Side-chain swaps in an antibody against a putative D-mannonate oxidoreductase

The target is a putative D-mannonate oxidoreductase from Enterobacteriaceae, possibly just one domain of it.

Target sequence: MQNTLLTAKATLPGYDRNKLVPRIVHLGFGAFHRAHQAVYADILAAEHGSDWGYTEVNLIGGEQQIADLNHQDKLYTVAEMSADAWTARVVGVVKQALHAQVDGLETVLEAMCEPQVAIISLTITEKGYCHSPATGELMLDTR

Starting antibody Fv, with VH and VL each numbered sequentially: VH: EVQLVESGGGLVQPGGSLRLSCAASGFTVEVYAMHWVRQAPGKGLEWVAAINVQRGKIYYADSVKGRFTISADTSKNTAYLQMNSLRAEDTAVYYCSRFGLDEESLVWGQGTLVTVSS VL: DIQMTQSPSSLSASVGDRVTITCRASQDIFFALAWYQQKPGKAPKLLIYSADNLASGVPSRFSGSRSGTDFTLTISSLQPEDFATYYCQQNFSPRVTFGQGTKVEIK

Co-folded model of the target and the binder:
């Protein structure tokens, strides 16, 4: 299923994406991050007035994935499952999507060093996804 | 397999123009930055220009700025280097390249010779 | 622009010698450096990427290292096929730059 078609047809997120600040730079735009960490930030923006947004970064691999995300205005759709039903959520908290192989390492590091950035987070895949500190990293304060 | 094939080199008089082509396969030129690098006979490697179609960014070496134009045609998966007001010092083998951090991202074509001579 | 200062510009060596070539970046480029070998009439051949990773098919006598902005290519025991010109390249910036090259010649 192409999530781009759902995004084009779906209602935009119910908050003002222009108010988002990319306070988190996330390395590894992977399925766990898309389905959990970014969704949590989206809920906070929609329901609690959070302005916390993401800069998404891939260093190696996933160049087409980042290009696709940029093509669809940094929106993507997540299927949310319950025991009985499927629903779709359009995630709108990505402010910027970069790839080191495309944009250069300099551009990635400049984004990480912007004064509004409070958190640098990573996807760790060698041990599976269960040890990712998704909620913990989203709860970390500015440093 | 990722490949880059240059064409369009040849002999041209000073002040003349020439357009080089770089046909890409195994990836799309819209997604990755494309580069031109040249090497004059007996000299080192000199970066010339880059285009990042996805970001709409173009870069030139000072030695060619204003005379050379880099472009891409995404429908043909091809990058171009339009070279105007050519000088003898532009004589070189011109390589099309894709650069990055890993082995698969460091790709070179075989080169095309441009000779600028009366 | 980031300048890459490569040294020496040339050297003469015998088969079996240990050869060291250095490259210094004018600013921090982290690990974003590649080493190439080039023989006359050929495109550059990748030896080392990301400062210290050996490319596929490259003999283990080649190695790369980094100390801050100083990068080193080492050939532990020079072989006849290693007589060539070597270049470093920074890939940190979209405006890529190369070292001036080091020609390794037979003594």
């Amino acid at each position: 299923m192409q999530n781009t078609l759902l995004t084009a047809k779906a209602t935009l997120p119910g908050y003002d994406r222009n108010k988002l600040v990319p306070r988190i730079v996330h390395l590894g735009f992977g399925a766990f991050h898309r389905a959990h960490q970014a969704v949590y930030a989206d809920i906070l923006a929609a329901e609690h007035g959070s302005d916390w947004g993401y800069t998404e970064v891939n260093l190696i691999g996933g160049e087409q994935q980042i290009a696709d995300l940029n093509h669809q205005d940094k929106l993507y759709t997540v299927a949310e499952m319950s025991a009985d039903a499927w629903t779709a959520r359009v995630v709108g908290v990505v402010k910027q999507a970069l790839h080191a192989q495309v944009d250069g390492l300099e551009t990635v590091l400049e984004a990480m060093c912007e004064p509004q950035v409070a958190i640098i987070s990573l996807t760790i895949t060698e041990k599976g996804y269960c040890h990712s500190p998704a909620t913990g990293e989203l709860m970390l304060d500015t440093r | 397999e990722v490949q880059l094939v240059e064409s369009g080199g040849g002999l041209v008089q000073p002040g003349g123009s020439l357009r080089l082509s770089c046909a890409a396969s195994g990836f799309t030129v819209e997604v990755y930055a494309m580069h031109w690098v040249r090497q004059a006979p007996g000299k080192g490697l000199e970066w010339v220009a880059a285009i990042n179609v996805q970001r709409g960014k173009i870069y030139y070496a000072d030695s060619v700025k204003g005379r050379f134009t880099i472009s891409a045609d995404t429908s043909k998966n091809t990058a171009y280097l339009q070279m105007n007001s050519l000088r003898a010092e532009d004589t070189a083998v011109y390589y099309c390249s894709r650069f990055g951090l890993d082995e698969e991202s460091l790709v070179w074509g075989q080169g095309t010779l441009v000779t600028v001579s009366s | 622009d980031i300048q890459m200062t490569q040294s020496p510009s040339s050297l003469s060596a015998s088969v079996g010698d240990r050869v060291t070539i250095t490259c210094r970046a004018s600013q921090d480029i982290f690990f974003a450096l590649a080493w190439y070998q080039q023989k006359p009439g050929k495109a550059p051949k990748l030896l080392i990427y990301s400062a210290d990773n050996l490319a596929s098919g490259v003999p283990s006598r080649f190695s790369g290292s980094r100390s801050g902005t100083d990068f080193t290519l080492t050939i532990s025991s020079l072989q006849p096929e290693d007589f060539a010109t070597y270049y470093c390249q920074q890939n940190f910036s979209p405006r890529v730059t190369f070292g001036q090259g080091t020609k390794v010649e037979i003594k």

All structures and outcomes here are computed predictions, and none has been measured.

The first trial swaps VH tyrosine 32 to asparagine and VH asparagine 52 to glutamine, and predicted recognition of the target stays about the same. Tyr32 in CDR-H1 packs against and hydrogen bonds to target Glu63, which the smaller Asn32 only grazes. Gln52 in CDR-H2 keeps the hydrogen bond to the backbone of target Val102. Nearby, VH Arg98 gains a salt bridge to Glu63, which may offset the lost ring. The starting design remains the current lead.

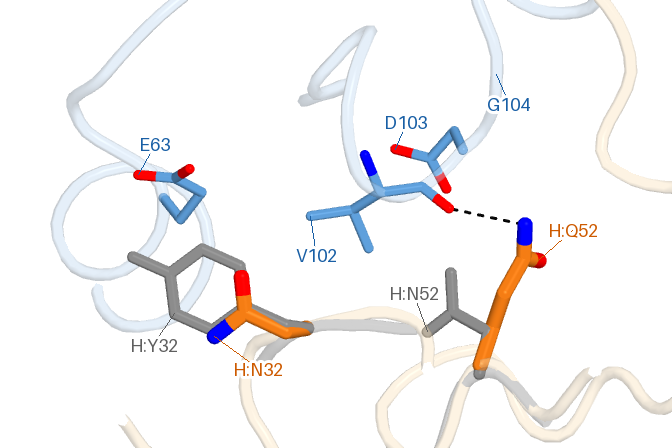
VH Asn32 and Gln52 near target Glu63 and Val102, with the old binder laid onto the new pose; old side chains are gray, new ones orange and target residues blue. Only one of the repeated predictions is pictured each time, with dashes for its possible hydrogen bonds; the discussion ignores those that don't recur across predictions.

Next comes VH arginine 55 to phenylalanine, which our model estimates greatly diminishes binding. Arg55 in CDR-H2 forms a salt bridge with target Asp103 and a hydrogen bond to the backbone of target Ala97. Phenylalanine can make neither, and its broad, rigid ring may fit poorly. The variant cannot be placed reliably on the target, so the cause is uncertain. The swap is dropped.

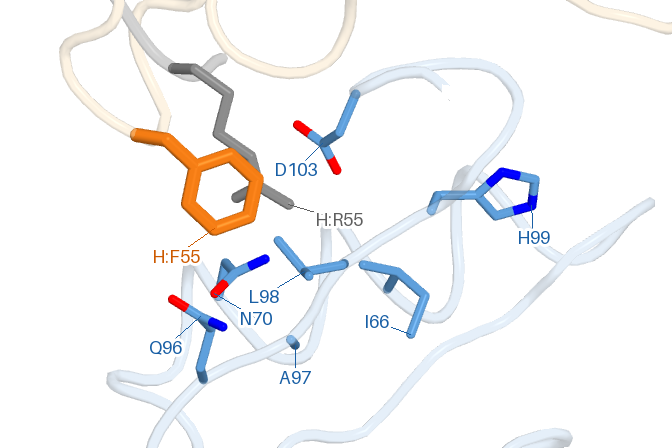
VH arginine 55 to phenylalanine, near target Ala97, Leu98 and Asp103.

Swapping VH glutamate 30 to serine together with VL serine 93 to asparagine increases the binder's predicted affinity. Neither residue at VH position 30 makes steady contact with the target. In CDR-L3, Asn93 packs against target Glu106 where Ser93 made a hydrogen bond, and VH Val31 gains packing on target Gln64. These small shifts do not clearly explain the gain or assign it to either swap. Both enter the current lead.

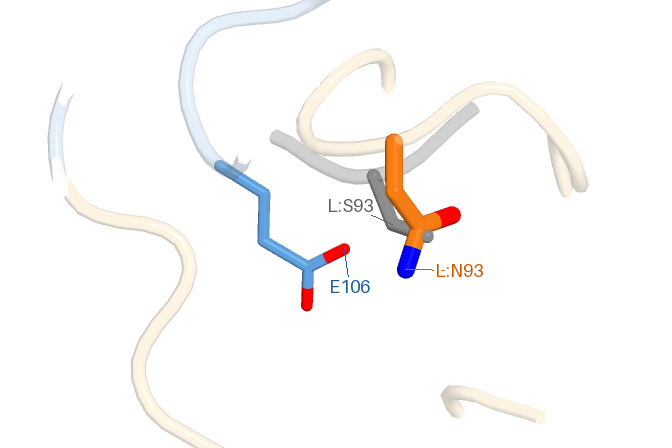
VL serine 93 to asparagine, beside target Glu106.

Following swaps of VH tyrosine 32 to serine and VL phenylalanine 30 to asparagine, the complex shows impaired binding in the model. Ser32 loses the packing on target Glu63. In CDR-L1, Phe30 rests on target Leu109, whereas Asn30 lies against target Leu105. A polar amide is probably a poor partner for these leucines, but two rings disappear at once and either loss could matter. Neither swap is kept.

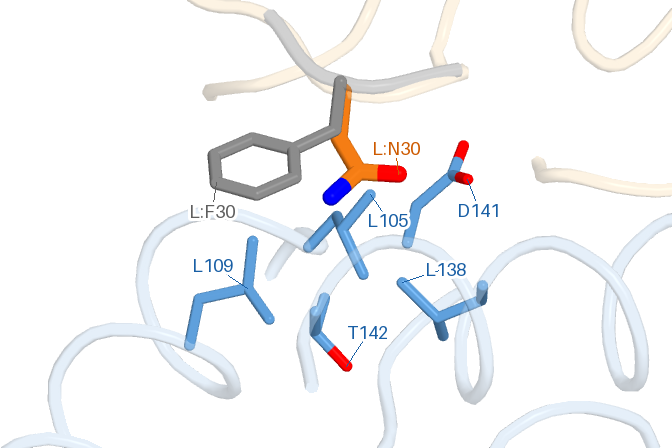
VL phenylalanine 30 to asparagine near target Leu105 and Leu109, with the old binder laid onto the new pose.

In the VL phenylalanine 30 to isoleucine variant, predicted recognition is intact. Ile30 keeps the contact with target Leu109 and also reaches Leu105. This helical patch appears to accept an aliphatic side chain as readily as an aromatic one. The current lead keeps Phe30.

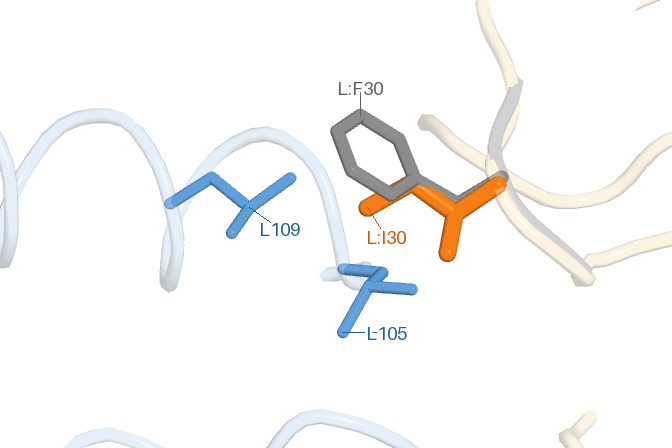
VL phenylalanine 30 to isoleucine, against target Leu105 and Leu109.

The following trial pairs VL glutamine 27 to asparagine with VL phenylalanine 92 to glutamine, and our model estimates a large loss of binding. Gln27 only brushes target Glu106. Phe92 in CDR-L3 packs against target Leu105, Glu106 and Leu109, while its backbone hydrogen bonds to the backbone of the first two. No dependable pose emerges for the variant. Losing the ring is the likelier cause, although the pair does not isolate it. Both swaps are discarded.

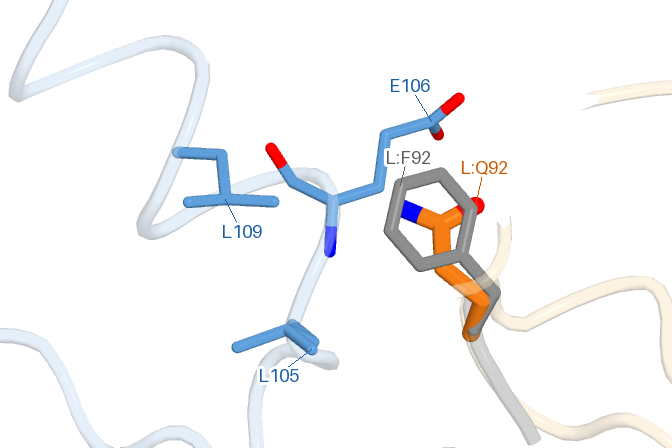
VL phenylalanine 92 to glutamine near target Leu105, Glu106 and Leu109, with the variant laid onto the earlier design's pose.

The VH arginine 55 to serine swap leaves predicted affinity essentially unaltered. Serine is too short to keep the contacts with target Ala97 and Asp103, but VH Asn52 moves its hydrogen bond from the Val102 backbone to Asp103. The salt bridge thus seems dispensable, which points to shape as phenylalanine's problem here. The current lead is unchanged.

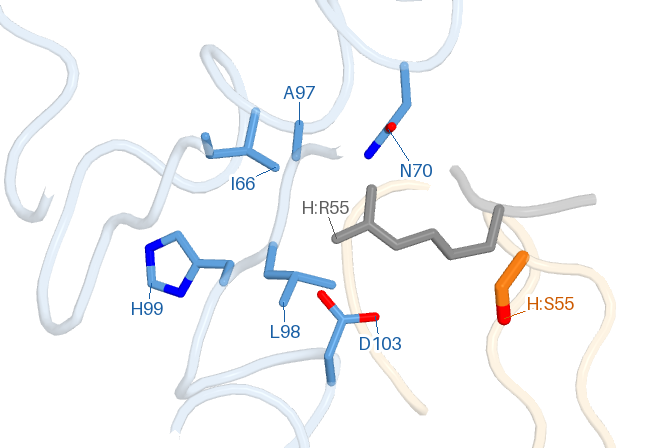
VH arginine 55 to serine, near target Ala97 and Asp103.

After VH serine 105 to asparagine, the complex shows improved predicted binding. Ser105 in CDR-H3 hydrogen bonds to target Gln101. Asn105 keeps that bond, packs against Gln101 and adds a hydrogen bond to target Glu63. Its longer side chain can both donate and accept hydrogen bonds, and plausibly helps by linking two target helices. VH Leu101 also gains packing on target Ala100 and Gln101, though VH Asn52 and Asp102 give up some contacts. Asn105 joins the current lead.

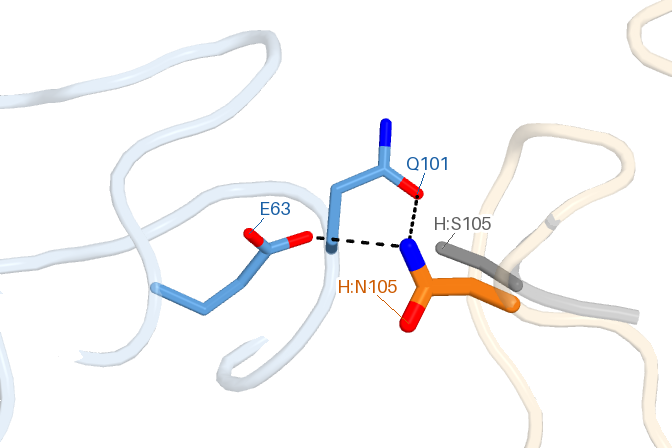
VH serine 105 to asparagine, with target Glu63 and Gln101.

With VH glutamine 54 to glutamate and VL phenylalanine 92 to valine, predicted recognition is far poorer. Gln54 in CDR-H2 packs on target Ala67 and Asn70 and hydrogen bonds to Asn70. Glutamate adds charge and removes a hydrogen-bond donor there, while valine offers the target's leucines much less surface than Phe92. The model finds no convincing placement, and either swap could be responsible. Both are set aside.

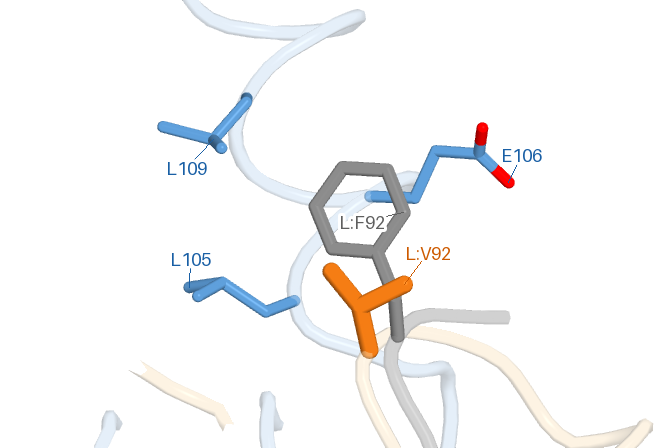
VL phenylalanine 92 to valine, near target Leu105, Glu106 and Leu109.

Our model estimates that VH leucine 101 to aspartate sharply diminishes binding. Leu101 in CDR-H3 packs on target Ala100 and Gln101, and its backbone hydrogen bonds to Gln101. The variant's pose is unresolved, but aspartate would put a negative charge in this snug spot near target Glu63, probably costing both packing and favorable electrostatics. Leu101 stays.

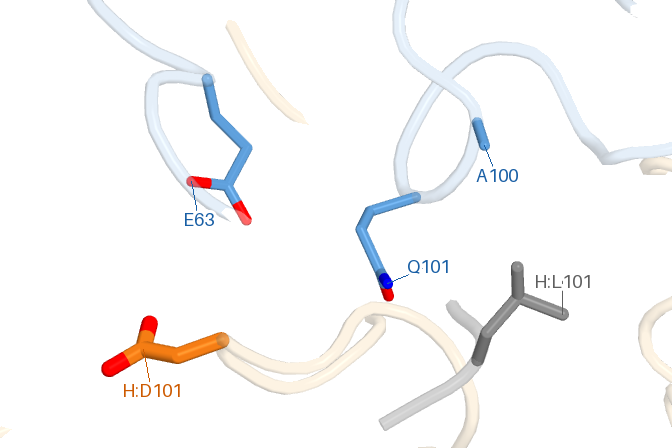
VH leucine 101 to aspartate near target Glu63, Ala100 and Gln101, with the variant laid onto the earlier design's pose.

Swapping VH arginine 55 to leucine makes little difference to predicted affinity. Leu55 trades the hydrogen bond and salt bridge for packing on target Leu98 and Asp103, while VH Leu101 and Asn105 lose some packing. The site evidently tolerates a nonpolar side chain smaller than phenylalanine. The swap is not carried forward.

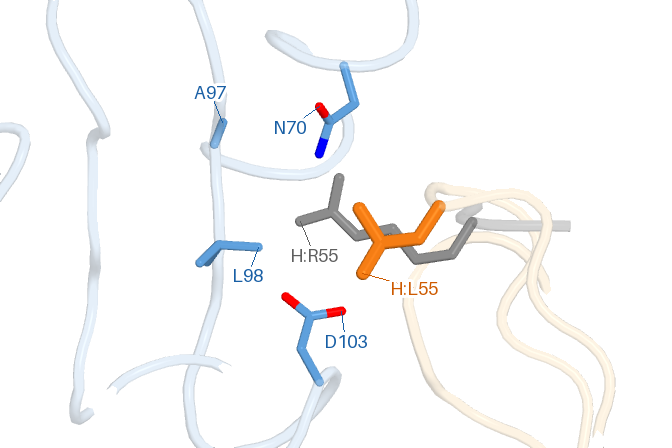
VH arginine 55 to leucine, beside target Leu98 and Asp103.

Following VH arginine 55 to glutamine and VL proline 94 to arginine, modelled binding improves. Gln55 preserves the hydrogen bond to the target's Ala97 backbone and replaces the Asp103 salt bridge with a hydrogen bond. Pro94 in CDR-L3 scarcely meets Asp103, whereas Arg94 packs against it and hydrogen bonds to the Val102 backbone. Both chains now engage this acidic residue, which may explain the gain, though the swaps' separate effects are unknown. Both pass into the current lead.

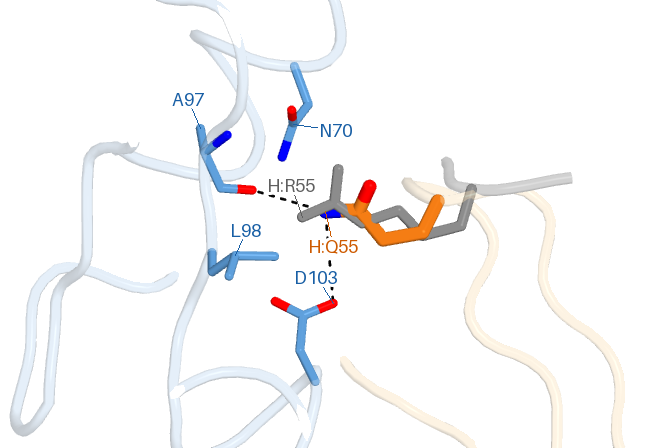
VH arginine 55 to glutamine, with target Ala97 and Asp103.

In the VL asparagine 93 to serine variant, recognition is predicted to hold steady. Ser93 regains its hydrogen bond to target Glu106 in place of packing, while VH Asn105 loses its bond to Glu63. Either small polar residue seems to serve, which cautions against crediting Asn93 for the earlier paired gain. The current lead retains Asn93.

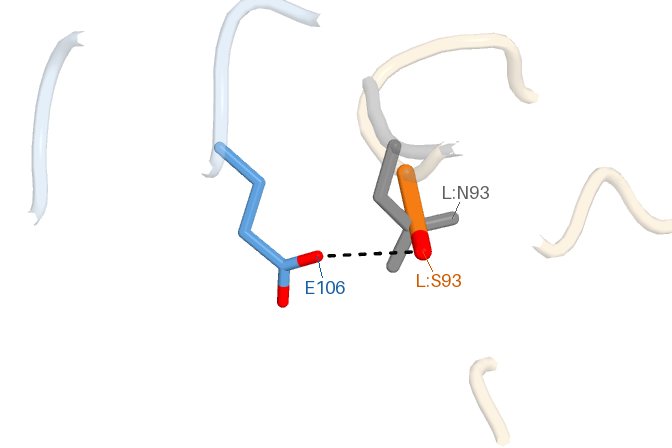
VL asparagine 93 to serine, beside target Glu106.

Our model estimates that VL phenylalanine 30 to methionine does not appreciably change binding. Like isoleucine, Met30 covers both target Leu105 and Leu109, although VL Arg94 loses its hydrogen bond to Val102. Hydrophobic character again appears to count for more than exact shape. Phe30 stays.

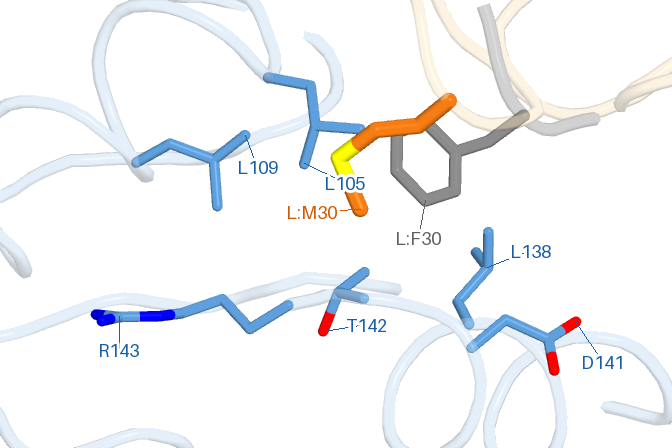
VL phenylalanine 30 to methionine, against target Leu105 and Leu109.

The VH glycine 100 to aspartate swap greatly decreases predicted affinity. Gly100 in CDR-H3 makes only glancing contact with target Gln101. Asp100 packs against it, but the binder shifts, and the hydrogen bonds from VH Asn105 to Gln101 and VL Arg94 to Val102 disappear. The loop may need glycine's small size or flexibility, so an added contact can cost more than it brings. The swap is dropped.

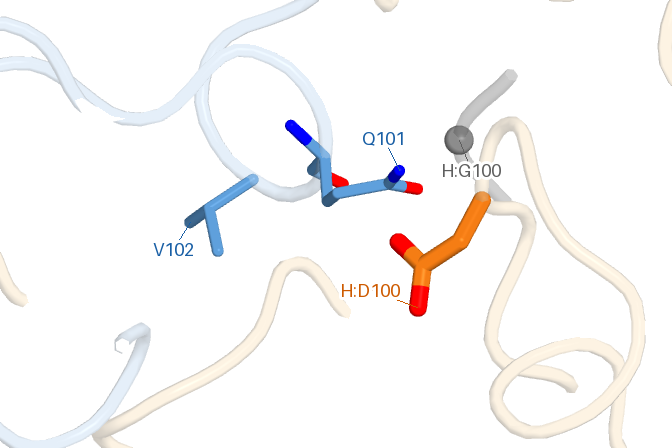
VH glycine 100 to aspartate, near target Gln101 and Val102.

The best design overall carries VH Ser30, Gln55 and Asn105 with VL Asn93 and Arg94. It is predicted to bind far better than the starting design, with moderate confidence in the modelled interface.

Final sequence: VH: EVQLVESGGGLVQPGGSLRLSCAASGFTVSVYAMHWVRQAPGKGLEWVAAINVQQGKIYYADSVKGRFTISADTSKNTAYLQMNSLRAEDTAVYYCSRFGLDEENLVWGQGTLVTVSS VL: DIQMTQSPSSLSASVGDRVTITCRASQDIFFALAWYQQKPGKAPKLLIYSADNLASGVPSRFSGSRSGTDFTLTISSLQPEDFATYYCQQNFNRRVTFGQGTKVEIK

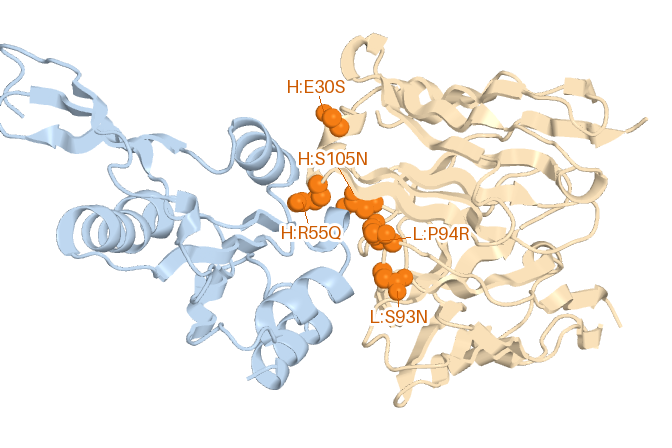
The whole final complex, with the target pale blue, the binder pale orange and side chains that differ from the start as orange spheres.

Against this target, the predictions favor hydrophobic cover for Leu105 and Leu109: phenylalanine at VL 92, the neighboring VL Phe31, and phenylalanine, isoleucine or methionine at VL 30. Around target Gln101 they favor VH Gly100, Leu101 and Asn105, whose amide also reaches Glu63. Target Asp103 and the nearby backbone suit VH Gln55 paired with VL Arg94, while Glu106 accepts serine or asparagine at VL 93. The predictions argue against aspartate at VH 100 or 101 and phenylalanine at VH 55. More tentatively, since the evidence comes from paired swaps, they favor keeping VH Gln54 against target Asn70 and avoiding polar residues at VL 30 and smaller or polar ones at VL 92.